Changes to a nanobody designed against ribosomal protein bS20

The target was small ribosomal subunit protein bS20 from an Omnitrophica bacterium.

Target sequence: MPIKKSALKRMRSDKVRHQSNLSIKNDIKTRVKNLKGLILEKKADQARSALRDVISRLNKAAQKRVMHKNKASRTISRLTKAVSKSGTA

Starting nanobody, numbered sequentially along the chain: EVQLVESGGGVVQPGGSLRLSCVASRISLFLDDIAWYRQTPGNQRDWLATITDDGSTKYADSVKGRFTVSRDNAKNTVYLQMNSLRPEDTALYYCRDDDFDYWGQGTLVTVSS

Backbone model:
Amino acid sequence: MPIKKSALKRMRSDKVRHQSNLSIKNDIKTRVKNLKGLILEKKADQARSALRDVISRLNKAAQKRVMHKNKASRTISRLTKAVSKSGTA
Amino acid sequence: EVQLVESGGGVVQPGGSLRLSCVASRISLFLDDIAWYRQTPGNQRDWLATITDDGSTKYADSVKGRFTVSRDNAKNTVYLQMNSLRPEDTALYYCRDDDFDYWGQGTLVTVSS
């Protein structure tokens, strides 16, 4: 039986939203891990460059409610402080 | 895909010691709050200890003074040192990354004579 046009649109929209949320979570996981690695390896210039992107993505994830805003803010604060300290050593 | 793996469980006599490890892969524990829980059959998971990003620690009353949580960020690992073990400490032990809600699969600790 053919799916009605409106039902098909909802199915495509739900799939796109689910894939977008998974993509956001996976991207954040990868980028945060990489940034933490750069901080631990004392690669301050690379860490500062990566931090800008990570902050943007964490804020976007919180705005989209893919991640709780309080957890995003705490992560941003901790990463920013850690990057700042790596630059003075 | 498994992000956290506990190890170091085994069988020990009462009064004995074990050190558990929680090793992360595909995520970094650095700057995250990490906690240990345990579970006996038919019961909910019980919180035991938490180590924060700055190394501050908290303990449940049942384990305070006997268990010590620590971290080694270079090895991407958190430890639970368990001393003065008792039969009631027998359980499946889990670590959790509280910031991203990842759990390990657990390691079994049995305390019996």
């Amino acid at each position: 039986m053919p799916i009605k046009k409106s039902a098909l649109k909802r199915m495509r929209s739900d799939k796109v939203r689910h894939q977008s949320n998974l993509s956001i979570k996976n991207d954040i996981k990868t980028r945060v891990k990489n940034l933490k690695g750069l901080i631990l390896e004392k690669k301050a210039d690379q860490a500062r460059s990566a931090l800008r992107d990570v902050i943007s993505r964490l804020n976007k994830a919180a705005q989209k409610r893919v991640m709780h805003k309080n957890k995003a803010s705490r992560t941003i604060s901790r990463l920013t402080k850690a990057v700042s300290k790596s630059g003075t050593a | 895909e498994v992000q956290l793996v506990e190890s170091g469980g085994g069988v020990v006599q009462p009064g004995g010691s074990l050190r558990l490890s929680c090793v992360a892969s595909r995520i970094s524990l650095f700057l995250d709050d990490i906690a240990w829980y345990r579970q006996t059959p038919g019961n909910q998971r019980d919180w035991l200890a938490t180590i924060t990003d700055d190394g501050s620690t908290k303990y449940a009353d049942s384990v305070k003074g006997r268990f010590t949580v620590s971290r080694d960020n270079a090895k991407n690992t958190v430890y639970l040192q368990m001393n003065s073990l008792r039969p009631e400490d027998t359980a499946l032990y889990y670590c959790r990354d509280d910031d991203f809600d990842y759990w390990g699969q657990g390691t079994l600790v049995t305390v019996s004579s």

Every structure here was predicted, and every statement about binding was inferred from those predictions rather than measured.

1. The first variant changed D to Q at position 33, in CDR1, where the aspartate formed salt bridges with the target's R74 and R78. Predicted affinity fell, so the starting design remained the parent. Q33 made no consistent contact with the target. Glutamine can hydrogen bond but has no negative charge, which was probably what mattered beside these arginines.

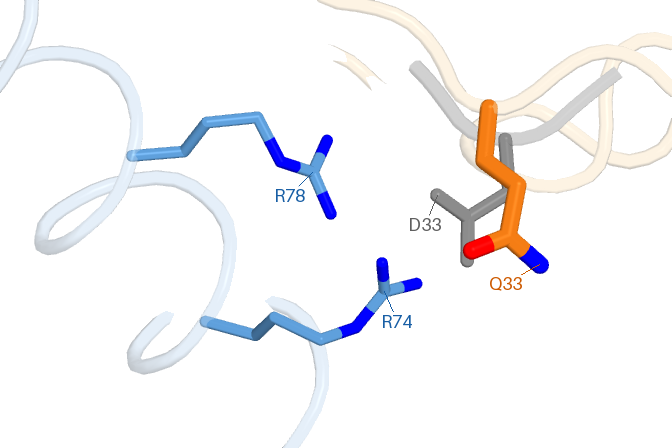
The D to Q change at position 33 near target R74 and R78, with the old side chain in gray, the new one in orange and target residues in blue. Here and below, any dashes link polar atoms that lie close in one sampled model; some don't hold up in repeat predictions, and the text doesn't count them.

2. Two CDR3 changes came together: D to E at position 98 and D to I at position 99. D98 had a backbone hydrogen bond with target K71, while D99 formed salt bridges with target R74 and R78. Predicted affinity rose, and this variant became the parent. E98 kept the bond to K71. I99 only grazed target M67, K71, R74, T75 and R78, and the nanobody's L31 lost contact with target A82. The contacts did not explain the gain, and this variant alone could not assign it to either change.

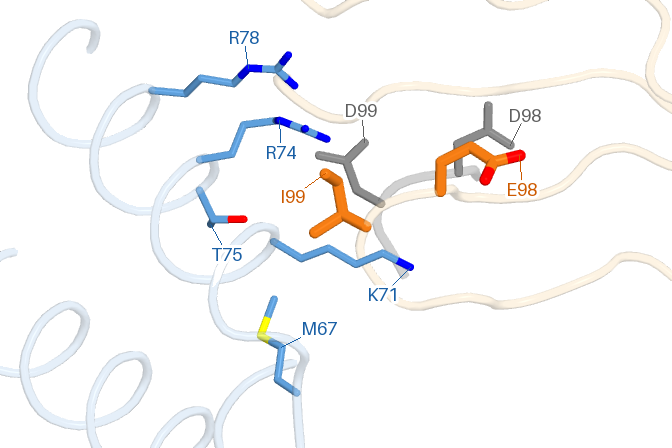
D to E at position 98 and D to I at position 99, shown with target M67, K71, R74, T75 and R78.

3. At the end of CDR3, Y to V at position 102 replaced a ring that rested against target K29. The result was another rise in predicted affinity, and the change was carried into a new parent. V102 hardly reached K29, but the nanobody's framework residue Q3 now hydrogen bonded to that lysine, and its F100 settled against it. The smaller side chain may have made room for these neighbors.

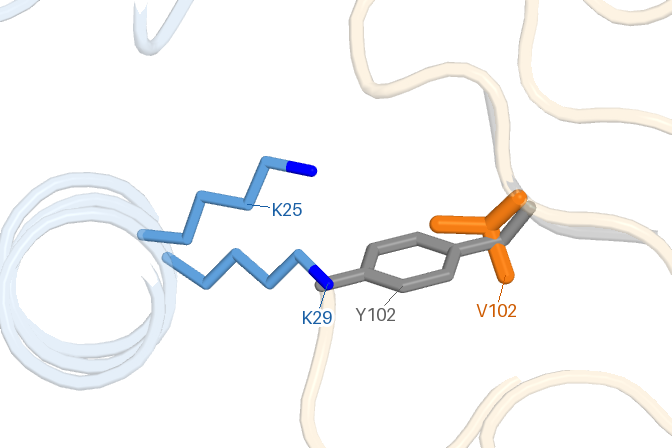
Y to V at position 102, with target K25 and K29.

4. This variant combined D to E at position 33 with E to D at position 98. In the parent, D33 paired with target R78, and E98 had the backbone hydrogen bond to target K71. Predicted affinity fell sharply, and neither change was kept. E33 formed salt bridges with R74 and R78, and D98 added one with R78 while keeping its bond to K71. However, the nanobody shifted: its L31 and F100 found new contacts, while its Q3 and I27 left target K29 and its S28 left target K33. The extra ion pairs may have come at the cost of the overall fit, though neither change could be blamed individually.

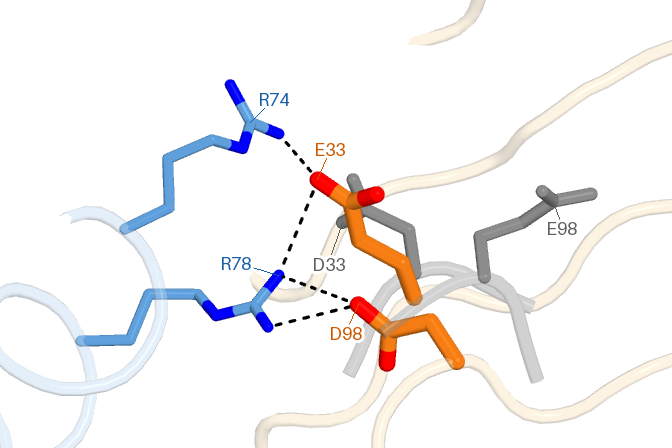
D to E at position 33 and E to D at position 98, beside target R74 and R78.

5. I to D at position 99 restored the starting residue, replacing an isoleucine in light contact with target M67, K71, R74, T75 and R78. A large fall in predicted affinity followed, so I99 stayed. The binding pose moved, and D99 merely brushed K71 without recovering its original salt bridges. In this parent, a nonpolar side chain apparently suited the spot better than an acid, perhaps because a charge is costly to shield from water when it finds no good partner. This suggested that I99 had contributed to the gain in variant 2.

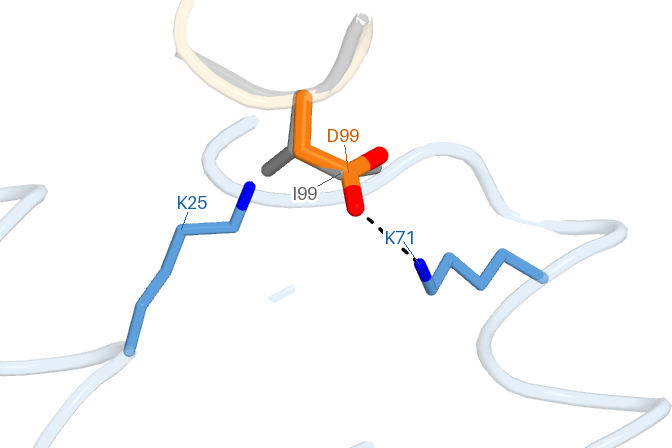
I to D at position 99 with target K25 and K71, the old binder overlaid on the new pose.

6. In CDR1, S to W at position 28 replaced a serine that lay against target K33 and K36 and had a backbone hydrogen bond with K36. Predicted affinity fell steeply, leaving the parent in place. W28 kept those interactions and also reached target L40, but the nanobody's Q3 and I27 both lost target K29. The bulky ring may have disturbed the loop, although the contacts alone did not account for so large a fall.

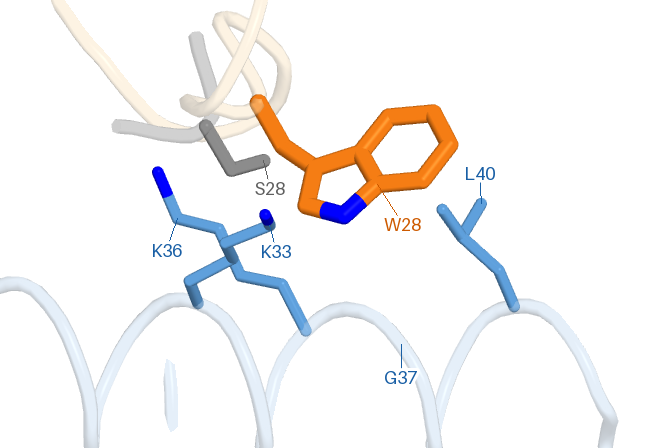
S to W at position 28, with target K33, K36, G37 and L40.

7. Next came L to G at position 31, together with I to D at position 99. L31 sat against target R78 and L79, with a backbone hydrogen bond to R78, and I99 lightly touched the patch around target K71 and T75. The pair brought a large fall in predicted affinity and was dropped. The variant could not be placed reliably on the target. Glycine removes a hydrophobic side chain and loosens a loop, but D99 had already been costly alone, so the effect of G31 was unclear.

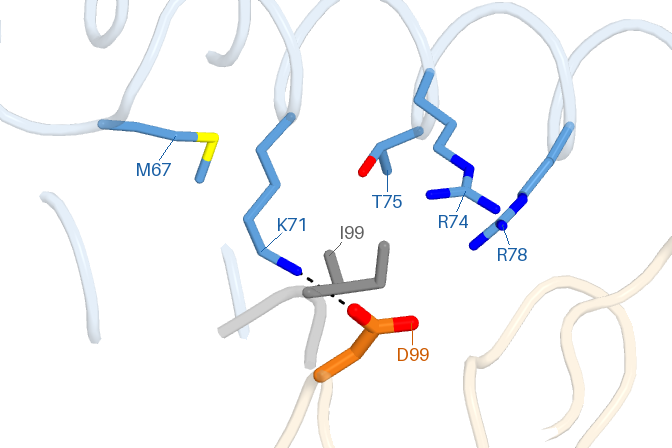
I to D at position 99, shown with target M67, K71, R74, T75 and R78.

8. F to I at position 30 altered the CDR1 residue that nestled against target K36, I39 and L40 and had a backbone hydrogen bond with K36. Predicted affinity fell far below the parent's, and F30 was retained. No dependable binding pose emerged. Isoleucine is hydrophobic too, but it is shorter and branches near the backbone, so it probably could not cover the patch as the flat ring did.

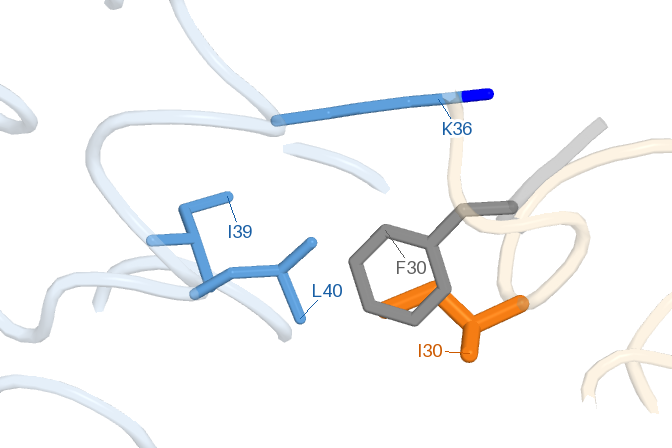
F to I at position 30, facing target K36, I39 and L40.

9. F to L at position 30 was paired with D to E at position 53, in CDR2. F30 covered target K36, I39 and L40, while D53 lay against target R78 and formed a salt bridge with it. Here too predicted affinity fell heavily, and the parent stood. The modelled complex was too uncertain to read contacts from. Losing the ring was a plausible cause given variant 8, but the longer acid at position 53 could also have contributed.

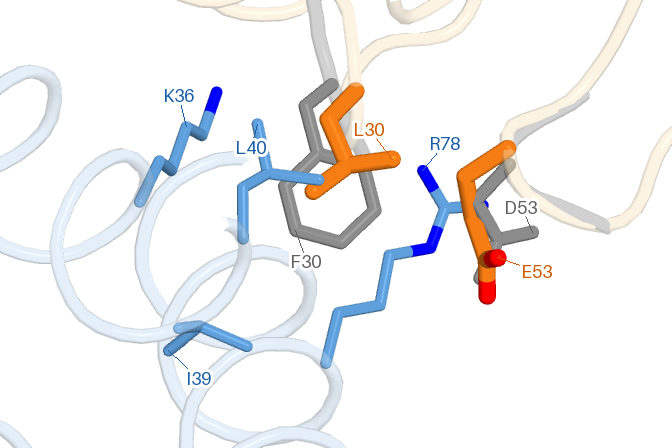
F to L at position 30 and D to E at position 53, superimposed on the parent's pose with target K36, I39, L40 and R78.

10. This variant carried I to Q at position 27 and F to M at position 30, both in CDR1. I27 leaned on target K29, and F30 on target K36, I39 and L40. The fall in predicted affinity was large, so both were discarded. No trustworthy pose was found. Flexible methionine may have been a poor substitute for a rigid ring, and polar glutamine may have suited the lysine's hydrocarbon stem less well, but the two effects could not be separated.

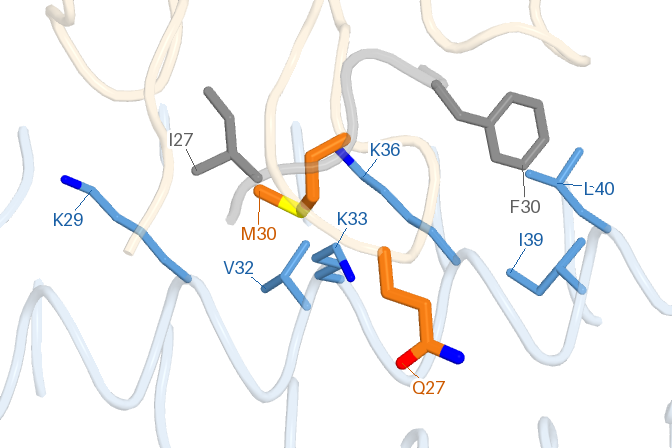
I to Q at position 27 and F to M at position 30, overlaid on the parent's pose with target K29, V32, K33, K36, I39 and L40.

11. I to F at position 27 came with L to N at position 31. The isoleucine had contacted target K29, and the leucine target R78 and L79. Predicted affinity fell a long way, and the parent was kept. The nanobody's placement was again uncertain. Asparagine would offer little to a hydrophobic neighbor like L79, and phenylalanine might have crowded K29, but neither was tested alone.

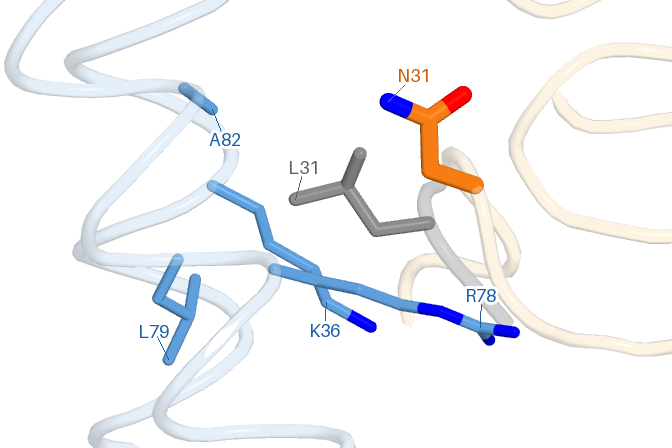
L to N at position 31, placed on the parent's pose with target K36, R78, L79 and A82.

12. The changes here were S to D at position 28 and D to W at position 101, in CDR3. S28 sat by target K33 and K36, and D101 formed a salt bridge with target K71. Together they made predicted affinity fall sharply, and neither went forward. There was no reliable pose to inspect. Tryptophan could not have replaced the ion pair with K71, and any benefit from a new acid near K33 and K36 evidently did not compensate.

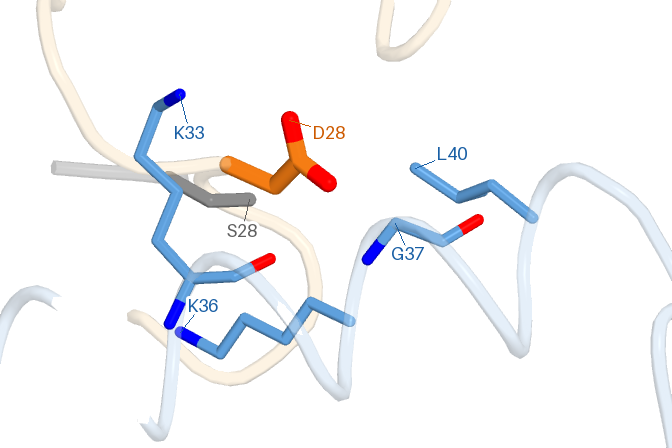
S to D at position 28, superimposed on the parent's pose with target K33, K36, G37 and L40.

13. F to A at position 30 reduced the side chain covering target K36, I39 and L40 to a methyl group. Predicted affinity fell far, so the parent was unchanged. The prediction gave no settled binding arrangement. Alanine could in principle still make the backbone hydrogen bond, so this pointed to the phenyl ring itself as an anchor.

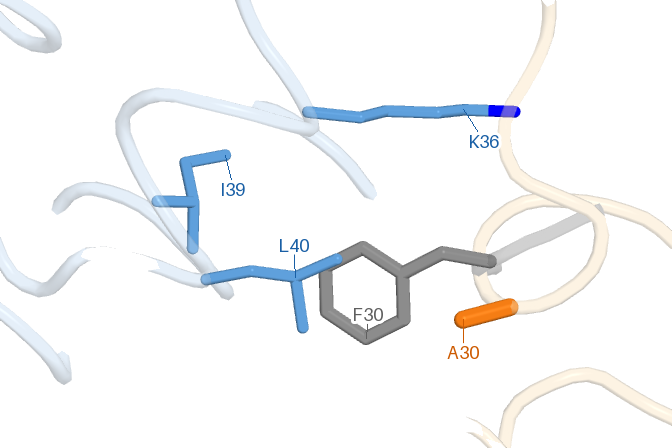
F to A at position 30, overlaid on the parent's pose with target K36, I39 and L40.

14. R to L at position 26 replaced a CDR1 arginine that only skimmed target K33. Predicted affinity held about level, and the parent kept R26. L26 had equally slight contact with K33. Removing a positive charge near a lysine might have seemed helpful, but this position was probably too peripheral to matter.

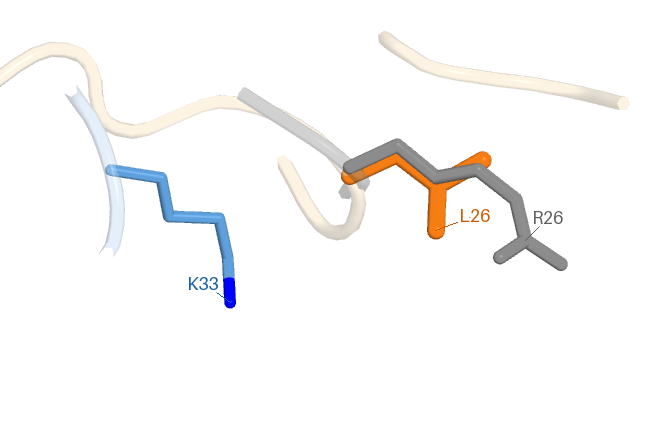
R to L at position 26, near target K33.

15. I to L at position 27 was combined with S to Y at position 28. I27 rested on target K29, while S28 contacted target K33 and K36. Predicted affinity was essentially unchanged, and the parent was not replaced. Y28 kept the serine's contacts, including the backbone hydrogen bond, and extended to target G37 and L40. The nanobody's L31 also regained target A82. However, L27 only grazed target K33, and the nanobody's Q3 lost its bond to K29. Gains and losses may have cancelled, though the contacts did not explain why this fared so much better than tryptophan in variant 6.

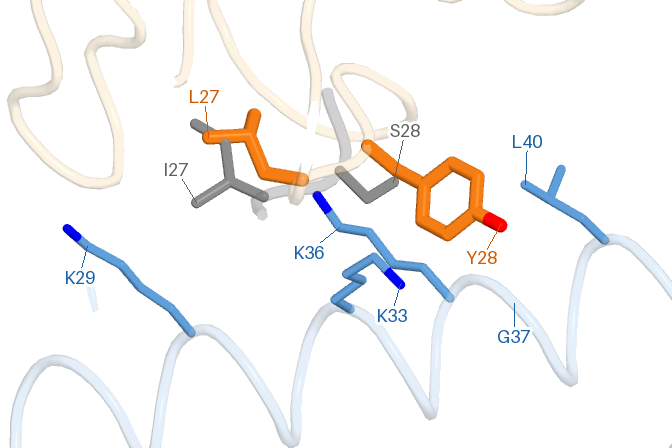
I to L at position 27 and S to Y at position 28, with target K29, K33, K36, G37 and L40.

16. D to G at position 33 removed the side chain that formed a salt bridge with target R78. Predicted affinity fell steeply, and D33 stayed. No convincing pose was obtained. As with glutamine, the lost charge was a likely cause, and glycine's flexibility may have added to the cost.

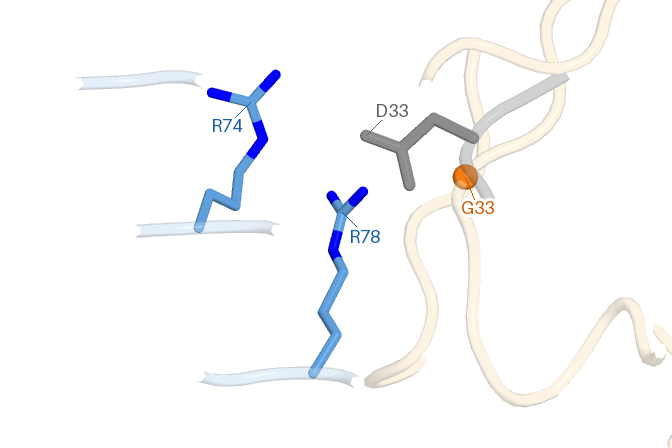
D to G at position 33, beside target R74 and R78.

The best design overall was variant 3, carrying D to E at position 98, D to I at position 99 and Y to V at position 102. Its predicted affinity was far above that of the starting nanobody, and its interface was modelled with confidence.

Final sequence: EVQLVESGGGVVQPGGSLRLSCVASRISLFLDDIAWYRQTPGNQRDWLATITDDGSTKYADSVKGRFTVSRDNAKNTVYLQMNSLRPEDTALYYCRDEIFDVWGQGTLVTVSS

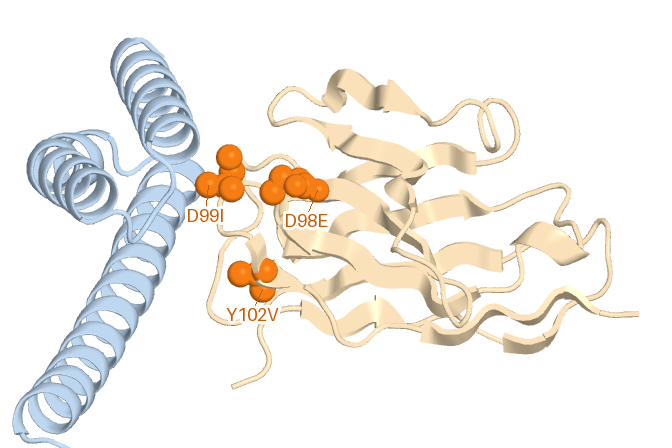
The whole final complex, with the target in pale blue, the nanobody in pale orange and the side chains that differ from the start as orange spheres.

For this target, the predictions favored hydrophobic anchors supported by well-placed acids. The clearest anchor was the nanobody's F30, against target K36, I39 and L40, and every variant that replaced it fared much worse. The nanobody's L31 met target R78 and L79, and its F100 met target I28, K29, V32 and M67, although L31 was never changed alone and F100 was never changed at all.

Among the nanobody's acids, D33, paired with target R78, had the strongest support. Its D53 also paired with R78, its D32 with target K36 and its D101 with target K71, but none of these was tested individually. In CDR3, the predictions favored isoleucine over aspartate at position 99 and valine over tyrosine at position 102, alongside E98 with its backbone bond to target K71.

The predictions argued against losing the ring at position 30, removing the charge at position 33 or placing tryptophan at position 28. They also gave no support to adding acids simply because the target is rich in lysine and arginine, since extra salt bridges or a larger contact area did not reliably raise predicted affinity.